The target is an EthD domain-containing protein from Gammaproteobacteria.

Target sequence: MNLELIAAFKNRQRAHAIAKQVHGIIYCDDREDIDHLPFGALVSAQTDNLTAFADAADVGAYLVCRREIKPRQSMTDSGSLPGVIGLFTLVANPELGHNASDHHWRDMHAPLAVKVHKAMSFYSQLSIMHTFHGPRWDGFALCGFDSMTDLRERFFDSAEGEKRIHEDVAVFSDSEKSPRRIIATEVRFG

Starting minibinder sequence: MSELEKQVEQAVEEFGPDAALAVLVIVYEYMKKRGKEEEFLDALRDIKESSRDPAIKGILEILLS

In silico complex, binder last:
């Protein structure tokens, strides 16, 4: 089981400082004019950073279980990693609740996403096990692409694939309550 | 059923009792450092007494010992 801490920030500069302090990972949306989004960065840390880390978050702090559905092919312990990440926040379909939604996401949606998103170079699911503070969310999806162009133009390869993904998402998620995505880059401070 | 008990059930169902215990230890350390240790232990004792799930009672027996 891969437990880690996630802190969500609107203040991206503070997120960078905290990620460096805890030798963690930052997923930061560096675009201008994103103040309307619910957060602009996530910071990941190992669980031994709990108290100081959780209190630093200006949006929310979570304990998550990470699932690597399609792992990155190139890795480094520190520095900027290549590509961009469509980072989606999941709110479970209230008819299912967290557990049933998470099982569908893991067992049904994950293989469909790998099959349909042919340009997606890596895919991680972060299932929220506990909310220390902040909005009640159910997970984060990290959908990696080699470039911003691939994310914007090749997120779906066909109308049929797009339809299948949207239909499946509607089974396990509440799209009206799920926050709008950020588009992040990954930097590690290991 | 309390929110905490639902989270324990989720962890046991999805990952097994060892994972559920690990989650509870992490949350306990957070509560302890925030000066809420007794409040959290009281909640866990209440769950242990009221739960009919042997896995939950067993995990809480370990944690509260």
């Amino acid at each position: 089981m891969n437990l880690e801490l996630i802190a969500a920030f609107k203040n991206r500069q503070r997120a960078h400082a905290i990620a460096k302090q805890v030798h963690g990972i930052i997923y930061c949306d560096d675009r201008e004019d994103i103040d309307h989004l619910p957060f602009g960065a996530l910071v990941s840390a190992q669980t031994d950073n709990l108290t100081a880390f959780a209190d630093a978050a200006d949006v929310g702090a979570y304990l998550v279980c990470r699932r690597e559905i399609k792992p990155r092919q190139s890795m480094t312990d520190s520095g900027s990693l290549p590509g961009v990440i469509g980072l989606f926040t999941l709110v479970a379909n209230p008819e299912l609740g967290h557990n049933a939604s998470d099982h569908h996401w893991r067992d049904m949606h994950a293989p469909l996403a790998v099959k349909v998103h042919k340009a997606m170079s890596f895919y991680s699911q972060l299932s929220i096990m506990h909310t220390f503070h902040g909005p009640r969310w159910d997970g984060f999806a990290l959908c990696g692409f080699d470039s911003m162009t691939d994310l914007r133009e090749r997120f779906f390869d066909s109308a049929e694939g797009e339809k299948r993904i949207h239909e499946d998402v509607a089974v396990f998620s509440d799209s009206e309550k799920s926050p709008r995505r950020i588009i992040a880059t990954e930097v590690r401070f290991g | 059923m309390s929110e905490l008990e639902k989270q324990v059930e989720q962890a046991v169902e999805e990952f097994g009792p060892d994972a559920a215990l690990a989650v509870l230890v992490i949350v306990y350390e957070y509560m302890k450092k925030r000066g809420k240790e007794e409040e959290f232990l009281d909640a866990l004792r209440d769950i242990k007494e009221s739960s009919r799930d042997p896995a939950i009672k067993g995990i809480l027996e370990i944690l509260l010992s």

Every structure and binding outcome here is predicted by computation, not measured.

The first mutant changes alanine 19 to isoleucine and valine 23 to threonine in the binder's second helix, and is predicted to perform better than the starting design. Ala19 rested on the target's Met1, whereas the larger Ile19 grazes Met1, Leu3 and Met129. Thr23 keeps valine's contact with target Leu63 but loses Leu3. These contacts do not clearly explain the gain. The pair is carried forward as the parent, the design on which later mutants are built.

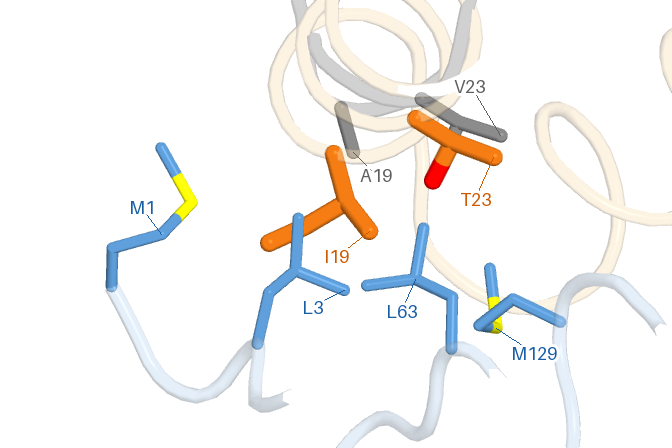
Alanine 19 to isoleucine and valine 23 to threonine near target Met1, Leu3, Leu63 and Met129, with old side chains gray, new ones orange and target residues blue. Only one of the repeated predictions is pictured each time, with dashes for its possible hydrogen bonds; the discussion ignores those that don't recur across predictions.

Next come threonine 23 to valine and lysine 33 to tyrosine, giving a binder predicted to be about as tight as the parent. Val23 adds target Leu3 and Met129 to its Leu63 contact, while Tyr33 keeps lysine's packing on target Thr51 and hydrogen-bonds to Asp55. More contact brings no evident benefit, and the parent stays.

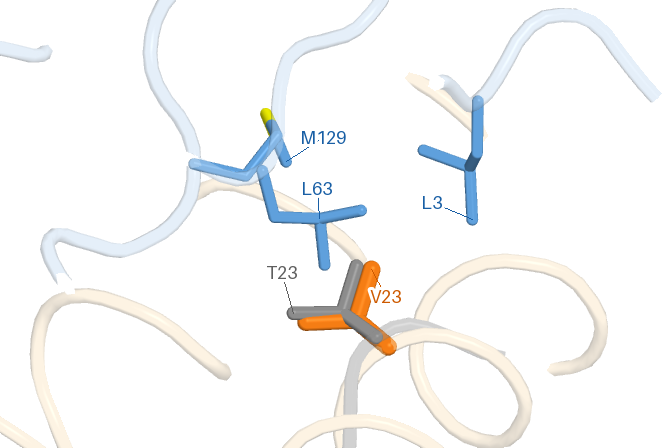
Threonine 23 to valine beside target Leu3, Leu63 and Met129.

With alanine 11 to glutamate and tyrosine 30 to phenylalanine, the binder is expected to bind much as before. Glu11, in the first helix, leans on target Met129, which alanine only brushed. Phe30 packs against target Leu50, Ala54 and Phe132 just as tyrosine did, suggesting that the ring matters more than its hydroxyl. Neither mutation is kept.

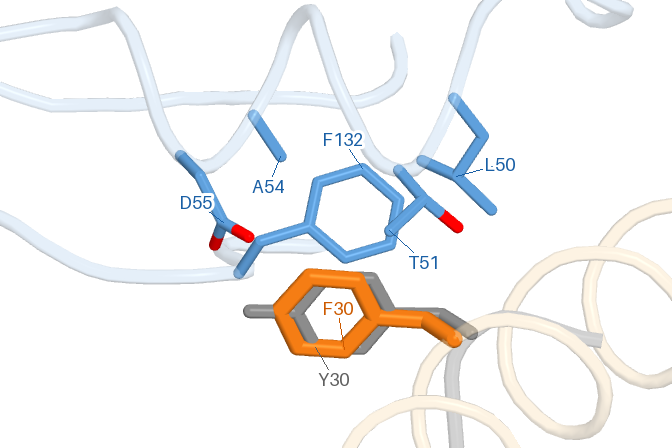
Tyrosine 30 to phenylalanine among target Leu50, Ala54 and Phe132.

The mutant with isoleucine 19 to leucine and arginine 34 to leucine is predicted to perform worse than the parent. Leu19 settles onto target Met1 and Leu3, but uncharged Leu34 gives up arginine's salt bridge to target Asp55 and finds no lasting partner. The binder's Glu14 also loses its bridge to target Arg106. Either mutation could be responsible, and both are dropped.

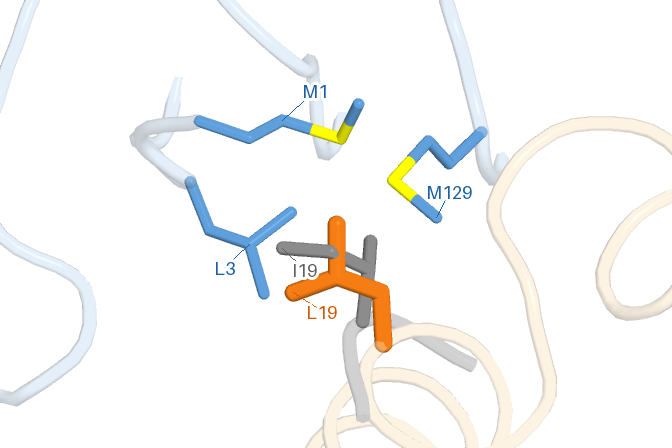
Isoleucine 19 to leucine beside target Met1, Leu3 and Met129.

Combining glutamine 7 to isoleucine with tyrosine 30 to phenylalanine gives a far looser predicted binder, which cannot be placed reliably on the target and is discarded. Gln7 hydrogen-bonded to target His130, something isoleucine's side chain cannot do. Since Phe30 was tolerated earlier, suspicion falls on position 7, although that mutation is not tested alone.

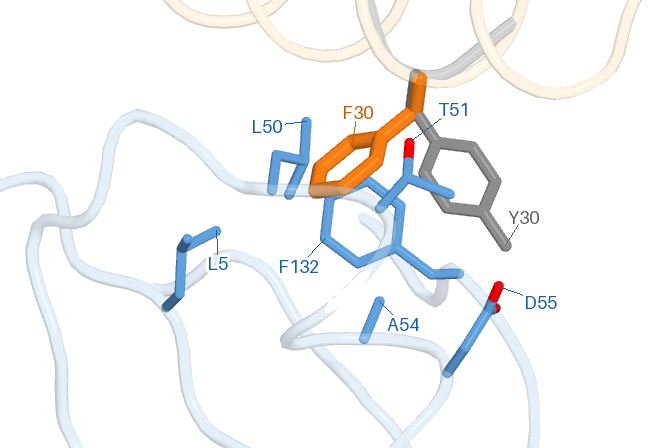
Tyrosine 30 to phenylalanine, laid onto the parent's pose, near target Leu50, Ala54 and Phe132.

With glutamine 10 to phenylalanine alone, the binder is expected to bind more avidly. In the parent, Gln10 packs on target Asn99. The phenyl ring extends this to His98, Asp102 and Met129, and the binder's Phe15 now meets target Ser127. A broad, flat side chain seems to suit this spot between a target helix and strand. This mutant becomes the parent.

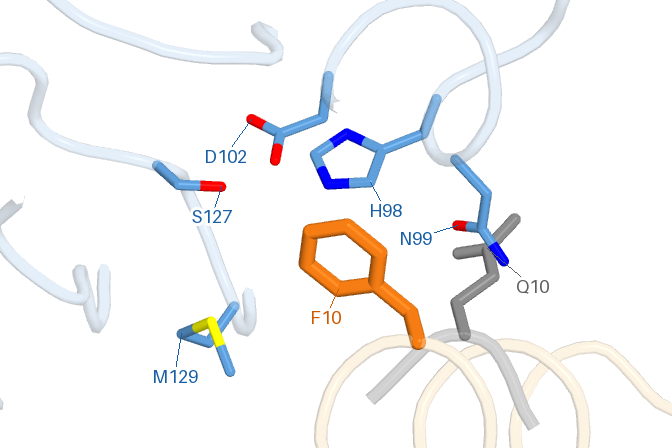
Glutamine 10 to phenylalanine among target His98, Asn99, Asp102 and Met129.

The isoleucine 26 to threonine mutant, changed in the second helix, is predicted to perform on par with the parent. Both side chains branch near the backbone and pack on target Leu63, so the smaller one apparently suffices. Elsewhere, the binder's Glu14 loses its bridge to target Arg67 and touches His103. Ile26 is retained.

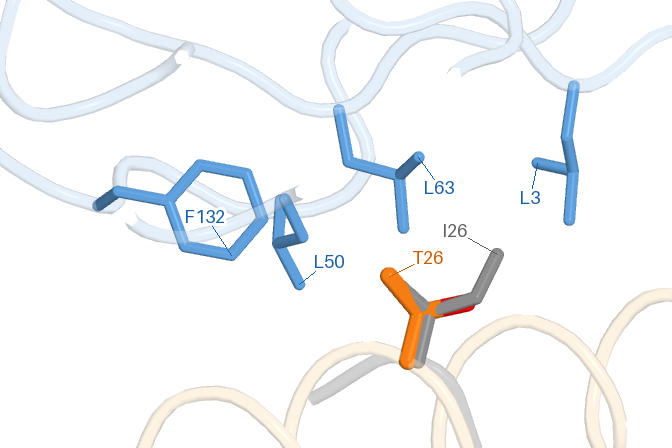
Isoleucine 26 to threonine near target Leu3, Leu50, Leu63 and Phe132.

Changing threonine 23 to glutamine yields a binder modelled as roughly equal to the parent. The longer side chain keeps target Leu63 and reaches Met129, hydrogen-bonding to its backbone. That bond may only repay the cost of taking an amide out of water. Thr23 stays.

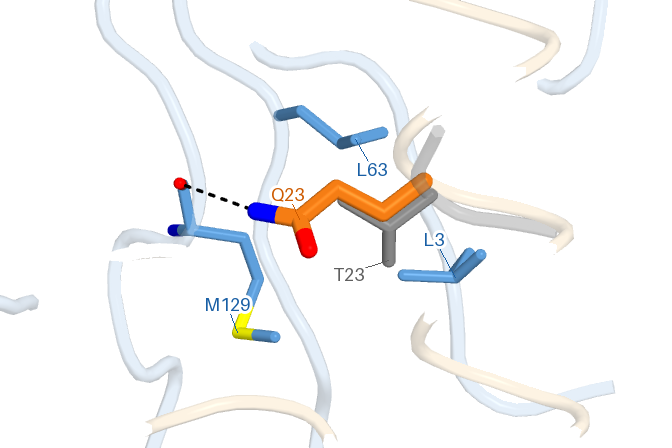
Threonine 23 to glutamine beside target Leu3, Leu63 and Met129.

With phenylalanine 10 to tyrosine and alanine 22 to tyrosine, the binder is expected to bind far less avidly. Tyr10 keeps the ring's packing and adds hydrogen bonds to target Asp102 and Ser127. Tyr22 lies against target Met1, where alanine skimmed Leu3. The binder's Phe15 loses target Ser127, but the contacts hardly explain so large a drop. The pair is rejected.

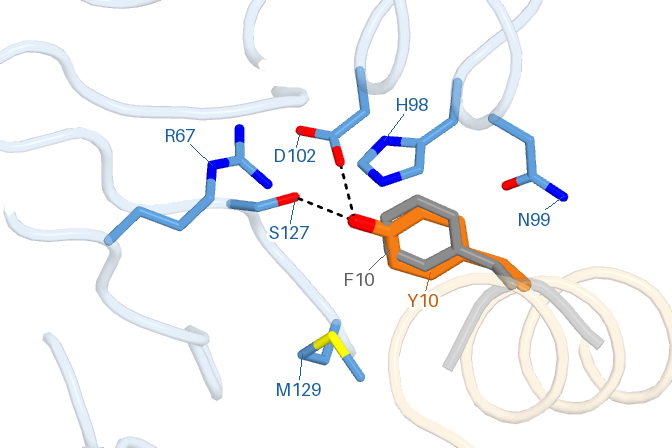
Phenylalanine 10 to tyrosine near target His98, Asn99, Asp102, Ser127 and Met129.

The mutant carrying lysine 6 to leucine and arginine 34 to glutamate is predicted to match the parent. Position 6 only grazes target Asn99 either way. Glu34 replaces the salt bridge to target Asp55 with a meeting of like charges, so that bridge appears dispensable, perhaps because water screens it. The parent is unchanged.

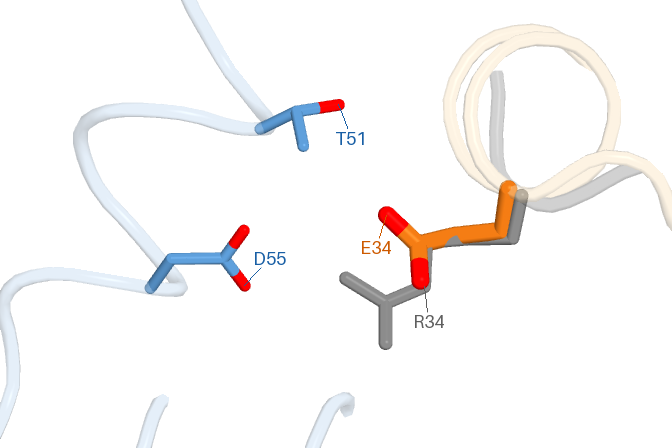
Arginine 34 to glutamate near target Thr51 and Asp55.

Pairing phenylalanine 10 to tyrosine with isoleucine 26 to methionine gives a looser predicted binder, which is set aside. Met26 adds target Leu5 to the Leu63 contact. Tyr10 hydrogen-bonds to target Asp102 but loses His98 and Met129, and the binder's Glu14 loses a hydrogen bond to target His103. Both Tyr10 mutants fare poorly, hinting that the hydroxyl is unwelcome, though each carries a second mutation.

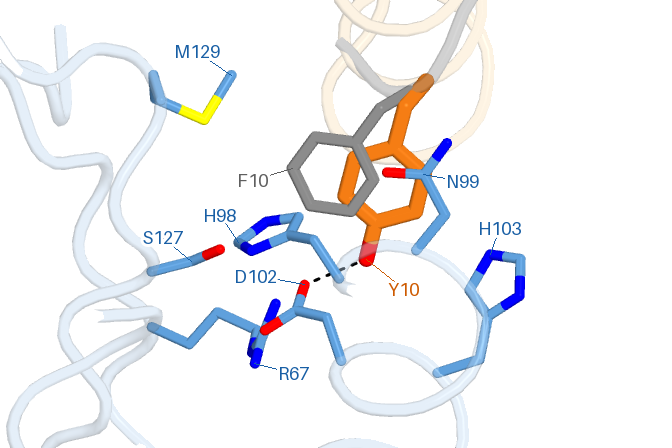
Phenylalanine 10 to tyrosine near target His98, Asp102, His103 and Met129.

With glutamate 29 to lysine and arginine 34 to lysine, the binder is expected to bind more avidly. Glu29 had no lasting target contact, while Lys29 brushes the target's helical Leu50 and Thr51. Lys34 preserves the bridge to target Asp55. A more positive helix may suit that acidic neighbor, but the tolerance of Glu34 argues against charge alone. Both mutations enter the parent.

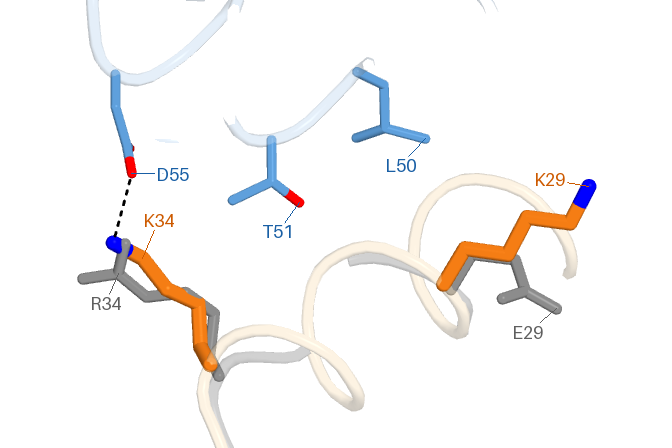
Glutamate 29 to lysine and arginine 34 to lysine near target Leu50, Thr51 and Asp55.

The glutamate 14 to threonine mutant, changed in the first helix, is predicted to outperform the parent. Glu14 formed salt bridges with target Arg67 and Arg106 but sat close to the negative Asp102. Thr14 gives up both attraction and repulsion, keeps the hydrogen bond to target His103 and packs against it. The binder's Glu13 also gains a hydrogen bond to target Asn99. A small, neutral residue seems to fit these mixed charges better, and this is the new parent.

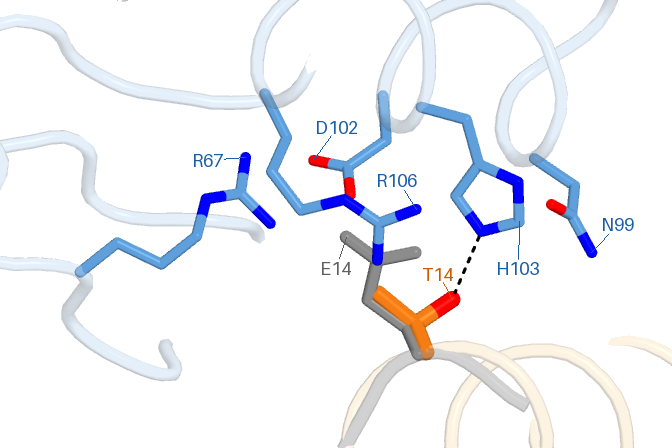
Glutamate 14 to threonine among target Arg67, Asp102, His103 and Arg106.

Changing threonine 14 to serine and lysine 33 to serine leaves a binder predicted to be about as tight as the parent. Ser14 keeps the hydrogen bond to target His103 without the packing, which suggests threonine's methyl is optional. Ser33 still touches target Thr51 and adds a hydrogen bond to it. Neither is adopted.

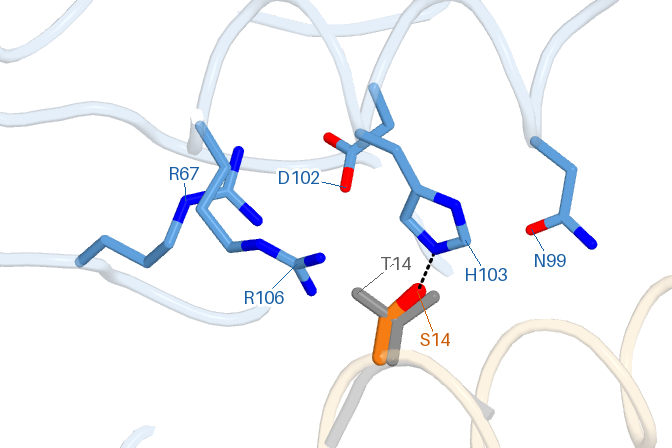
Threonine 14 to serine near target Asp102, His103 and Arg106.

With phenylalanine 10 to histidine and tyrosine 30 to asparagine, the binder is expected to bind far less avidly, and no reliable complex emerges. Phe10 covered target His98, Asn99, Asp102 and Met129, while Tyr30 lay on Leu50, Thr51 and Phe132. Smaller, more polar replacements plausibly weaken both patches, though their shares cannot be separated. The parent keeps its rings.

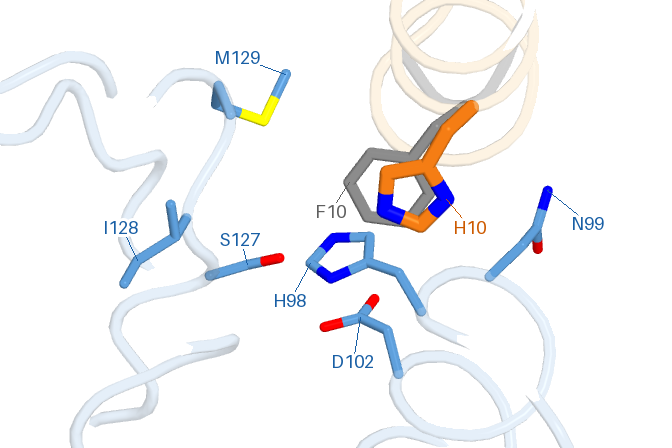
Phenylalanine 10 to histidine, laid onto the parent's pose, near target His98, Asn99, Asp102 and Met129.

The mutant with alanine 22 to glutamate and lysine 33 to arginine is predicted to perform like the parent. Glu22 packs on target Leu3, which alanine only skimmed, and Arg33 takes over lysine's contact with target Thr51. Meanwhile, the binder's Lys29 slips off target Leu50. With no net gain, the parent stands.

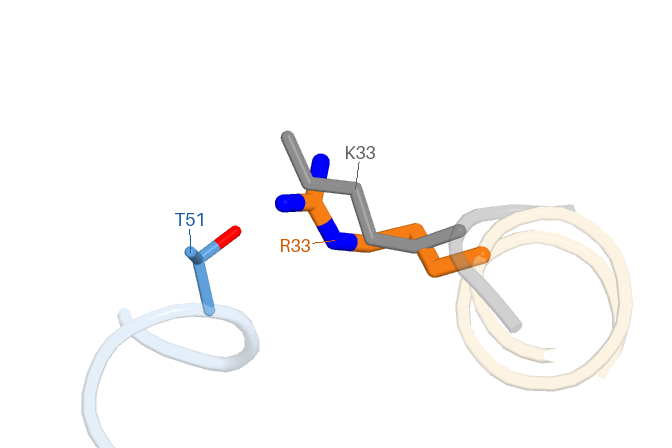
Lysine 33 to arginine beside target Thr51.

Together, phenylalanine 10 to leucine and alanine 11 to isoleucine produce a far looser predicted binder. Leu10 holds target His98 and Asn99 but no longer reaches Asp102 or Met129. Ile11 presses on Met129 where alanine brushed it, and the binder's Phe15 loses target Arg67. Losing the ring is a likely cause, although the branched Ile11 could also disturb the fit. Both are dropped.

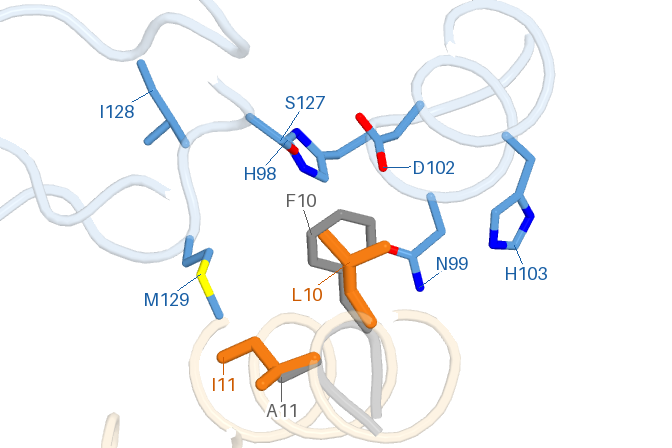
Phenylalanine 10 to leucine and alanine 11 to isoleucine near target His98, Asn99, Asp102 and Met129.

With alanine 22 to leucine, the binder is expected to bind just as before. Leucine firms up alanine's faint contact with target Leu3, but extra hydrophobic bulk here appears to offer little. Ala22 remains.

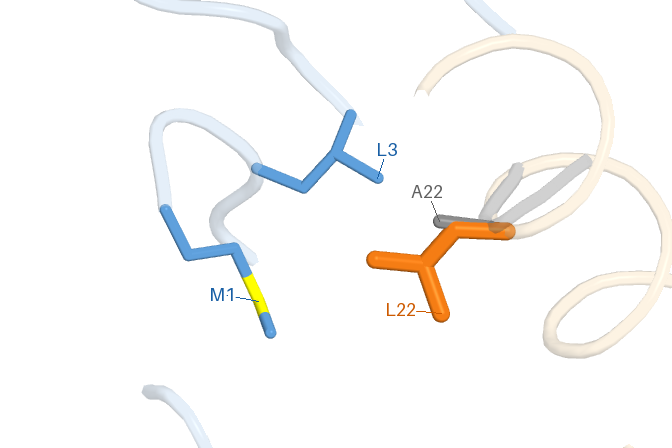
Alanine 22 to leucine beside target Met1 and Leu3.

The best design overall is the parent that emerged with glutamate 14 to threonine. It carries Phe10, Thr14, Ile19, Thr23, Lys29 and Lys34, and is predicted to bind far better than the starting design, with a confidently modelled interface.

Final sequence: MSELEKQVEFAVETFGPDIALATLVIVYKYMKKKGKEEEFLDALRDIKESSRDPAIKGILEILLS

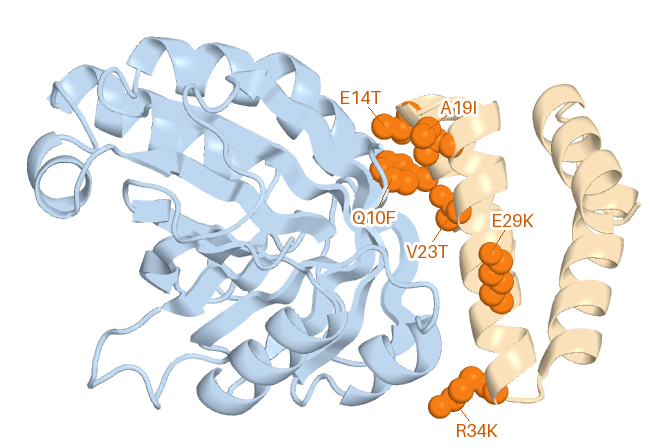
The final complex, with the target pale blue, the binder pale orange and the side chains that differ from the start as orange spheres.

On the binder's first helix, the predictions favor phenylalanine at 10, spanning target His98, Asn99, Asp102 and Met129, and a small hydroxyl-bearing residue at 14 to bond with target His103. They also support keeping Gln7 against target His130. Phe15, never varied, covers target Cys65, Arg67, Ser127 and Met129.

On the second helix, they favor an aromatic ring at 30 against target Leu50 and Phe132, isoleucine at 19 beside target Leu3, and the lysine pair at 29 and 34 facing the target's Leu50 to Asp55 stretch. Positions 23 and 26 pack on target Leu63 and accept some polar as well as nonpolar side chains, while 33 is permissive.

The predictions disfavor glutamate at 14 despite its salt bridges. With less certainty, because these mutations came in pairs, they also warn against tyrosine, histidine or leucine at 10, isoleucine at 7, tyrosine at 22 and asparagine at 30. Across this surface, they reward a fitting shape more consistently than an added hydrogen bond.